The most distinctive residue at this site is a leucine, in a loop just past the end of a helix, with small hydrophobic residues and a pair of glutamates lining the helix before it. It belongs to our target, a TfoX N-terminal domain-containing protein from Catenulispora.

Here is the target: MSATQERFAELVARYLGVEGVTCPGTEPGARGFGRGGLKVNGKLFAMVSQDRLVLKLPSERVDQLSADGAGDRFDPRKNGVEMREWLVVDPDSDVDWERLAEEARVFVGAGGK

And here is the 76-residue minibinder we started from: DLERIIREFEKFLERKLKREDPQYYREVKRLFRMILQSGDPSKRVFRQVVDNLFRRFKNDPEFQRLYRRYLRVRNQ

Computed backbone of the complex, before any changes:
Amino acid sequence: MSATQERFAELVARYLGVEGVTCPGTEPGARGFGRGGLKVNGKLFAMVSQDRLVLKLPSERVDQLSADGAGDRFDPRKNGVEMREWLVVDPDSDVDWERLAEEARVFVGAGGK
Amino acid sequence: DLERIIREFEKFLERKLKREDPQYYREVKRLFRMILQSGDPSKRVFRQVVDNLFRRFKNDPEFQRLYRRYLRVRNQ
Repeated sequence: MSATQERFAELVARYLGVEGVTCPGTEPGARGFGRGGLKVNGKLFAMVSQDRLVLKLPSERVDQLSADGAGDRFDPRKNGVEMREWLVVDPDSDVDWERLAEEARVFVGAGGK
Repeated sequence: DLERIIREFEKFLERKLKREDPQYYREVKRLFRMILQSGDPSKRVFRQVVDNLFRRFKNDPEFQRLYRRYLRVRNQ
């Protein structure tokens, strides 16, 4: 289990029993997929993709975090079409995953995309 | 010894939660499986799970016995 997968599992454990929050899908260590994500009311707010934490946040927050060096906008197809409300966290950054994941949960739970 | 205590928590959860709160049970069991499948089980993940269970089961005598055993293993 990678350090990212272990740290994400720790996040999942923090959300156990939180109303509306589930982690359906495959196991976080499922052969590098990172598919098992955290959902609030059925909507994805955190996941692991290509061994990096990916969070759904307001586009302005993503831009701020990117400018601060914490990550980049998610471009899953590598074609320049970026998903403006998704941050790929830089694993070398010193950001607080728990705080950012909670921001994502609140954003998505309040009616984000 | 960590693997043994994790399996004891899993048996406890099956008795207490499988029928009463199956979604919570499934999510905890998934985390336990992931920890046990690691060649070097994650103590941080397990500690977070036990802290979560403590909030729910701190007054259950069976849980209290398991928790004391967990603390002895953790402090070793």

Every structure I describe was predicted and every outcome computed at the interface, with nothing measured. Each variant carried substitutions in the binder and was compared with its parent, the best design up to that point. Only an improvement replaced the parent.

We began with L31S+R44M. L31, on the binder's second helix, lay against target V12, A13 and L16, while R44, on the third, touched target E10. The prediction classed this variant as strongly affinity-reducing. No reliable bound arrangement emerged, perhaps because serine was too small and polar for that hydrophobic patch and methionine offered the glutamate no charge.

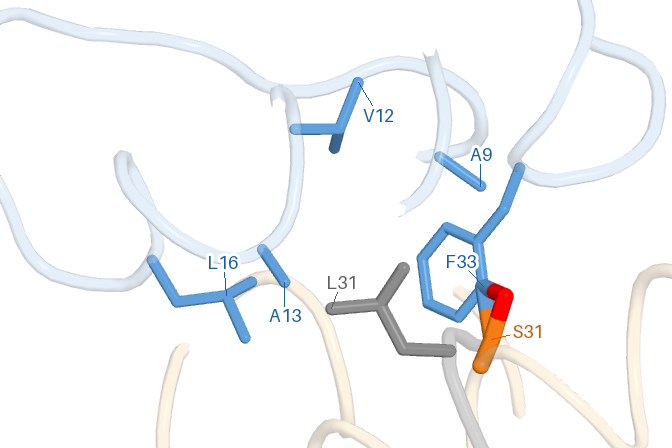
L31S, with the old side chain gray, the new one orange, and target A9, V12, A13, L16 and F33 blue. These views use one predicted model apiece and draw its polar contacts as dashes; only those that persist from model to model count as bonds in the text.

Next came L31I+V45I, pairing that leucine with a third-helix valine that rested on target E6, A9 and E10. After these substitutions, the binder was predicted to hold on far more loosely than the parent. Its placement was uncertain. Both positions stayed hydrophobic, so shape probably mattered too.

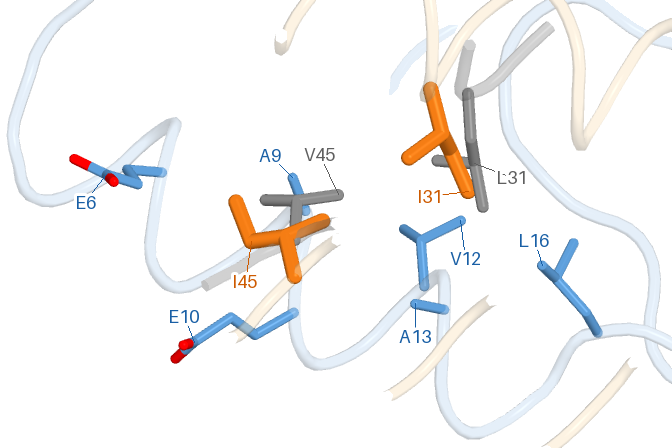
L31I+V45I with target E6, A9, E10, V12, A13 and L16.

E27L+Q37R changed the second helix, where E27 grazed target L16, V21, T22 and C23, and Q37 had no lasting contact. The pair seemed to diminish predicted affinity sharply. No dependable complex was found, and such faint original contacts did not explain why.

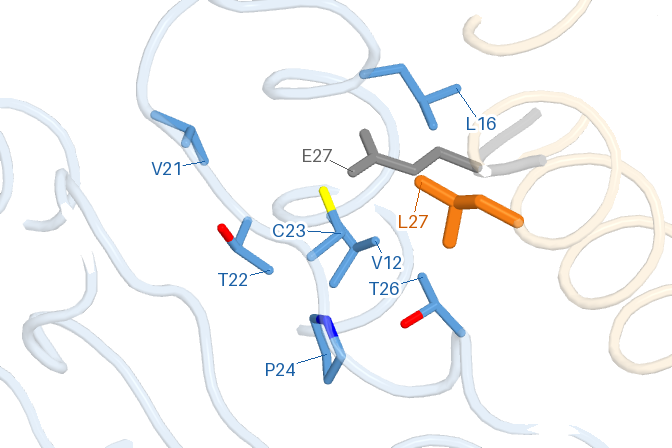
E27L beside target L16, V21, T22 and C23.

E27K+R33A reversed the charge of that same glutamate and trimmed a second-helix arginine with no stable target partner. As a variant of the parent, it was a much weaker binder in the prediction. It lacked a convincing placement, and either substitution could have been responsible.

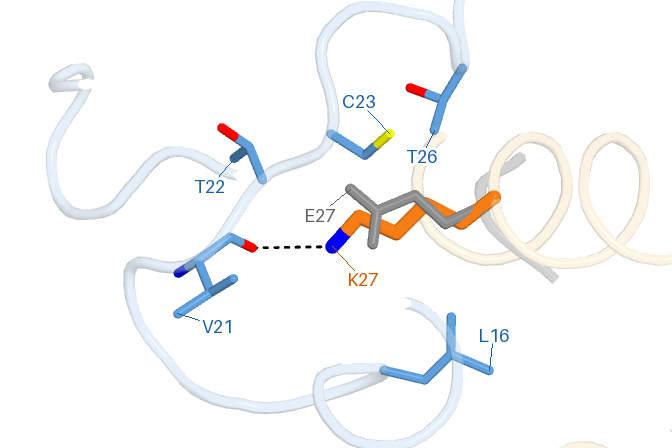
E27K beside target L16, V21, T22, C23 and T26.

E27R+V28A also altered the neighbouring valine, which leaned on target L16. Its computed classification was strongly affinity-reducing. The binding geometry was unresolved, but alanine may have left the target leucine less covered, compounding the charge reversal.

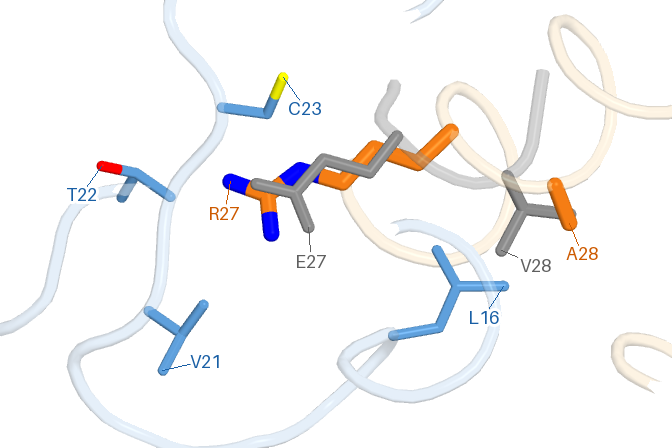
E27R+V28A with target L16, V21, T22 and C23.

In V28H+N52R, both original residues touched target L16, and N52, from the third helix, also hydrogen-bonded to its backbone. Afterward, the modelled hold was far looser than the parent's. There were no trustworthy new contacts to inspect. Plausibly, histidine suited the leucine poorly and arginine was too long for the backbone bond.

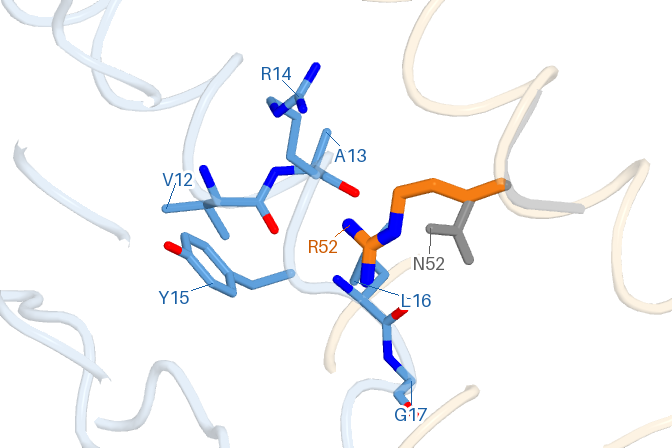
N52R laid onto the parent's pose, near target A13, R14, L16 and G17.

Now consider Q23V+S42N. Q23, on the second helix, brushed target T22, and S42, in the loop before the third helix, hydrogen-bonded to target E6. The pair appeared to diminish computed affinity. V23 made no stable contact, and N42 still touched target E6 but without the hydrogen bond. Either loss may have contributed.

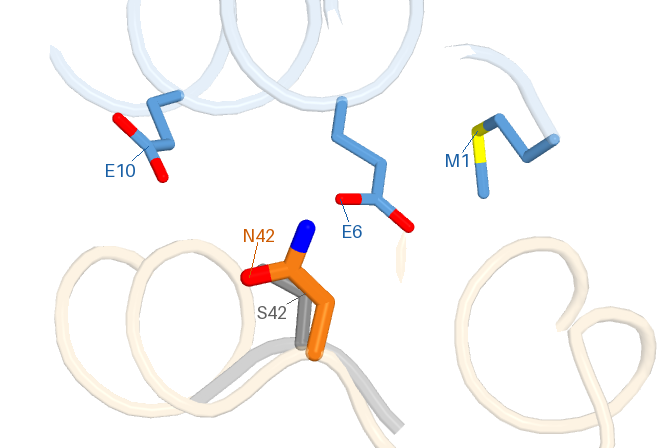
S42N with target M1, E6 and E10.

E27M+M34R replaced the lightly touching glutamate and a second-helix methionine that sat against target M1 and A9. This variant was predicted to bind much more weakly than the parent. It could not be placed with confidence, possibly in part because a charge now faced a nonpolar surface.

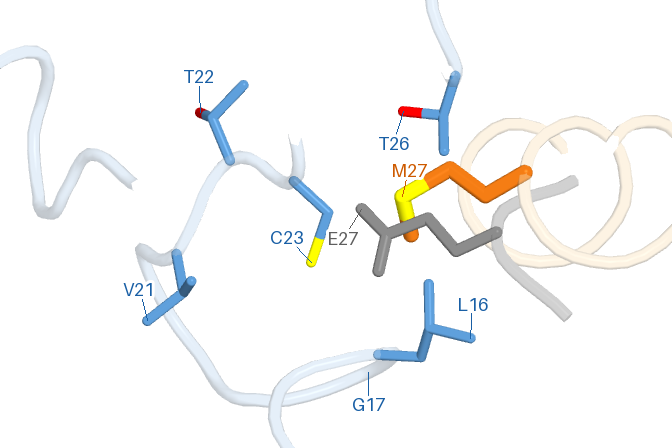
E27M near target L16, G17, V21, T22 and C23.

Y24Q+S42I exchanged a second-helix tyrosine lying over target L16 and G17, along with the serine bonded to target E6. The calculation classed it as heavily affinity-reducing. No clear binding mode emerged. Losing the aromatic ring and the serine hydroxyl may have loosened both ends of the interface.

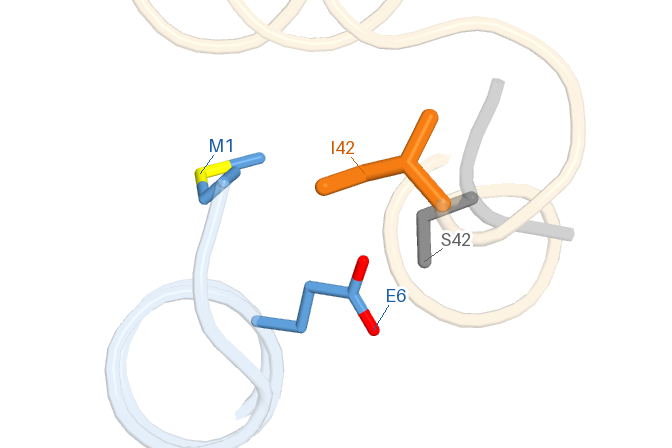
S42I with target M1 and E6.

D40R+K43R involved a loop aspartate and a third-helix lysine, neither in steady contact with the target. After these substitutions, the binder was predicted to hold on more tightly, and this variant became the parent. Neither new arginine engaged the target consistently, but binder R44 gained contact with target E6. Extra positive charge near the target's glutamates may have helped indirectly.

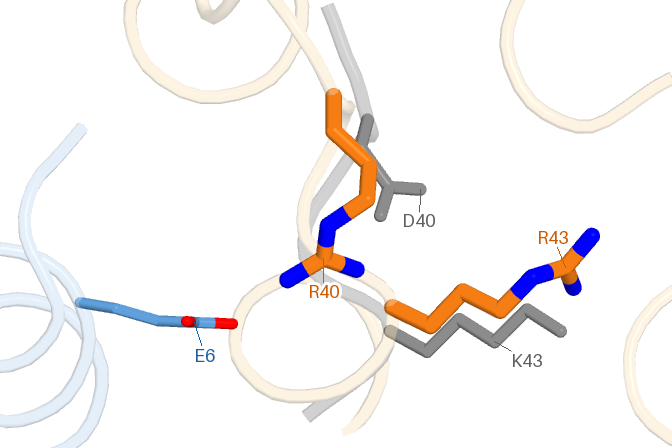
D40R+K43R with target E6.

On that background came R44F+Q48R. R44 touched target E6 and formed a salt bridge with target E10, while Q48, a helical turn along, met target A13 and R14. The pair seemed to lower predicted affinity. F44 only skimmed the glutamates, and R48 touched target E10 and formed a salt bridge with target E98. Apparently the new bridge did not repay what was lost.

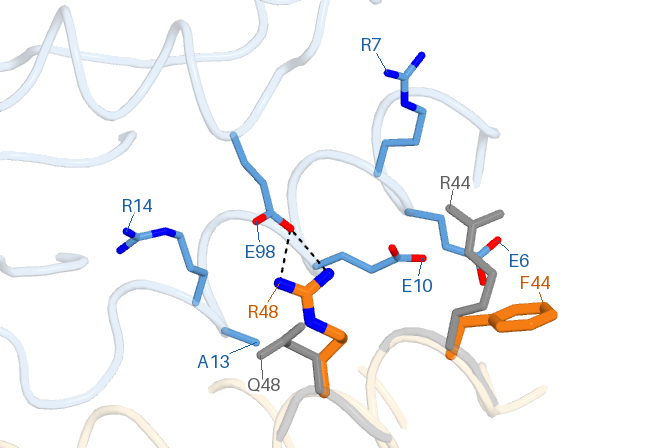
R44F+Q48R with target E6, E10, A13, R14 and E98.

Then there was E27N+M34W. In this parent, E27 hydrogen-bonded to the backbone of target C23, and M34 rested on target A9. The variant was computed to be a far weaker binder. N27 touched target C23 without the bond, W34 reached target M1, A9 and F33, and binder L31 also met that phenylalanine. The lost bond or the tryptophan's bulk may have outweighed the added packing.

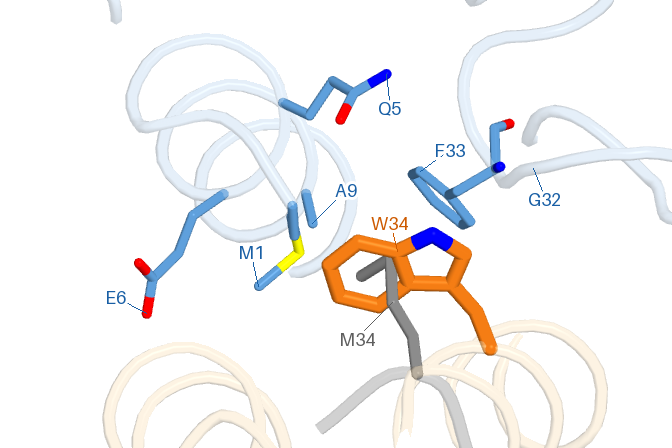
M34W with target M1, A9 and F33.

Q23W+R30Y put aromatic rings on the second helix, where Q23 skimmed target V21 and T22, and R30 brushed target V12, C23 through T26, and G36. The predicted classification was affinity-reducing. W23 lay against target T26 and Y30 against target P24 and G25, while binder E27 gained contact with target T26 and binder V45 with target E10. These added contacts did not explain the decline, though bulky rings may have disturbed the fit along this loop.

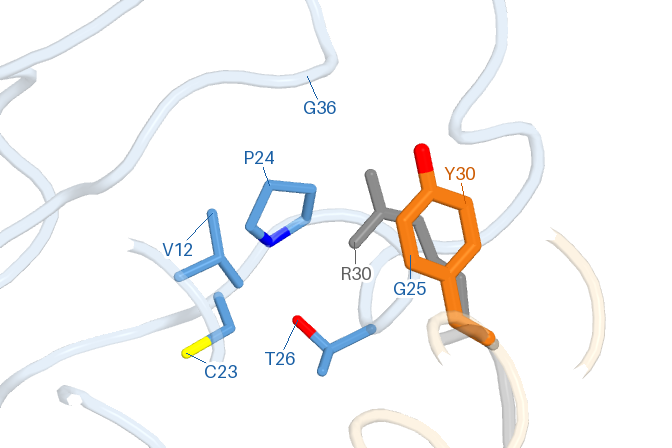
R30Y with target V12, C23, P24, G25, T26 and G36.

E27R+L31V changed the glutamate bonded to target C23 and the leucine covering target V12, A13 and L16. After the change, the expected hold was far looser than the parent's. The complex was too uncertain to read, but valine's shorter reach and the reversed charge could each have contributed.

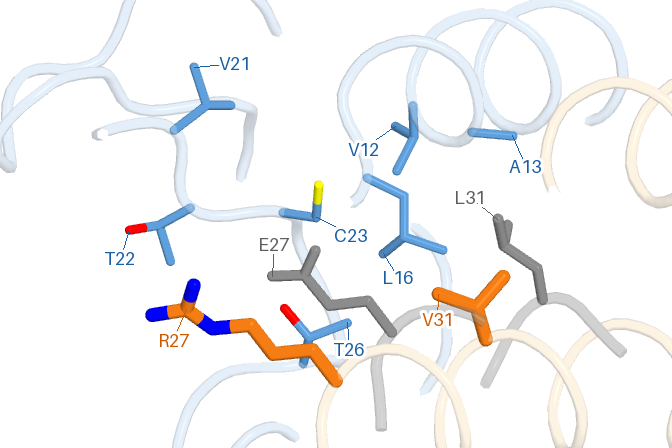
E27R+L31V with target V12, A13, L16 and C23.

V28Y+N52Q returned to the residues flanking target L16, with N52 now bonded to the backbone of both target A13 and L16. The pair seemed to diminish modelled affinity greatly. No credible placement was found. Tyrosine may have crowded the site, and glutamine's extra methylene may have misplaced the amide.

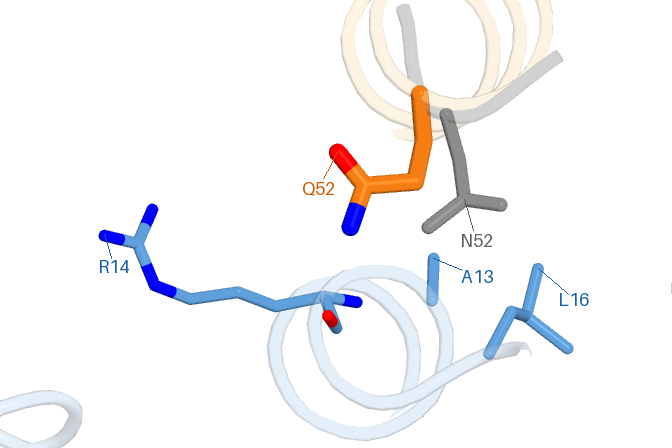
N52Q laid onto the parent's pose, near target A13, R14 and L16.

R30S+Q48A shortened two side chains. R30 lightly touched target V12, C23 through T26, and G36, while Q48 lay against target A13 and R14. As a variant of the parent, this was predicted to be a far stronger binder, and it was kept. S30 only grazed target T26, A48 settled against target E10, and binder S38 lost its contact with target M1. Those contacts did not readily explain the gain. Smaller residues may have let the helices seat better, consistent with the poorer results for the variants carrying Y30 or R48.

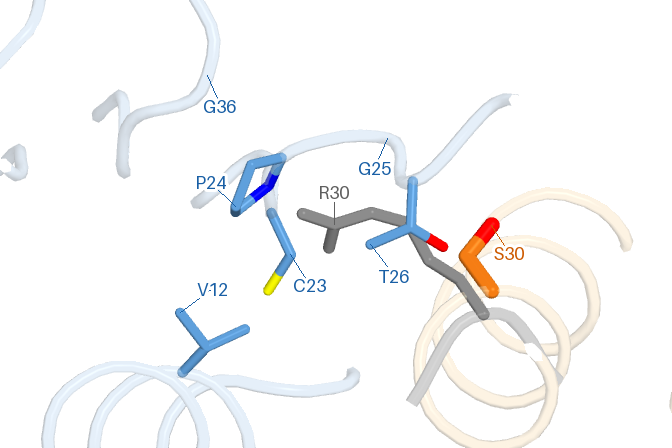
R30S with target V12, C23, P24, G25, T26 and G36.

The best design overall therefore carried R30S+D40R+K43R+Q48A. It was predicted to bind far better than the starting design, with a confidently modelled interface.

Here is its sequence: DLERIIREFEKFLERKLKREDPQYYREVKSLFRMILQSGRPSRRVFRAVVDNLFRRFKNDPEFQRLYRRYLRVRNQ

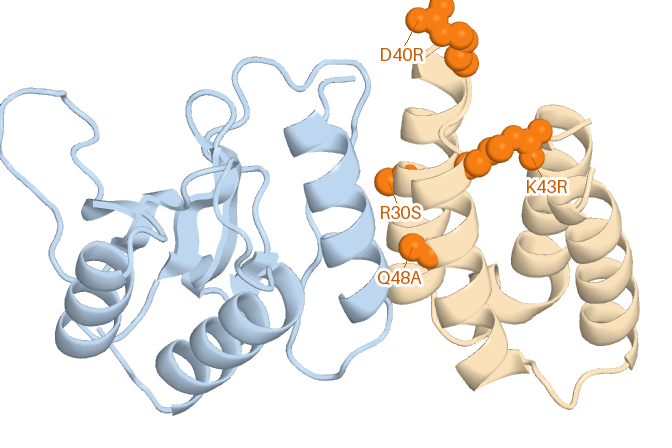
The whole final complex, with the target pale blue, the binder pale orange, and the side chains that differ from the start as orange spheres.

So what does this target want from a binder? The predictions favored a close hydrophobic fit around target L16, supplied by binder Y24, V28, L31 and V49, with M34 against target M1 and V45 against target E6 and A9. Around that core they favored polar side chains of just the right reach: binder N52 bonding to the backbone of target A13 and L16, binder E27 to the backbone of target C23, and binder S42 to target E6. They also favored positive charge near the target's glutamates, with binder R44 forming salt bridges to target E6 and E10 and arginines nearby at binder positions 40 and 43, along with small residues at binder positions 30 and 48.

The predictions disfavored variants that replaced binder E27, made the core polar or reshaped it, lengthened binder S42 or N52, or added bulky rings at the rim. Because the substitutions always came in pairs, each preference for a single position remains an inference.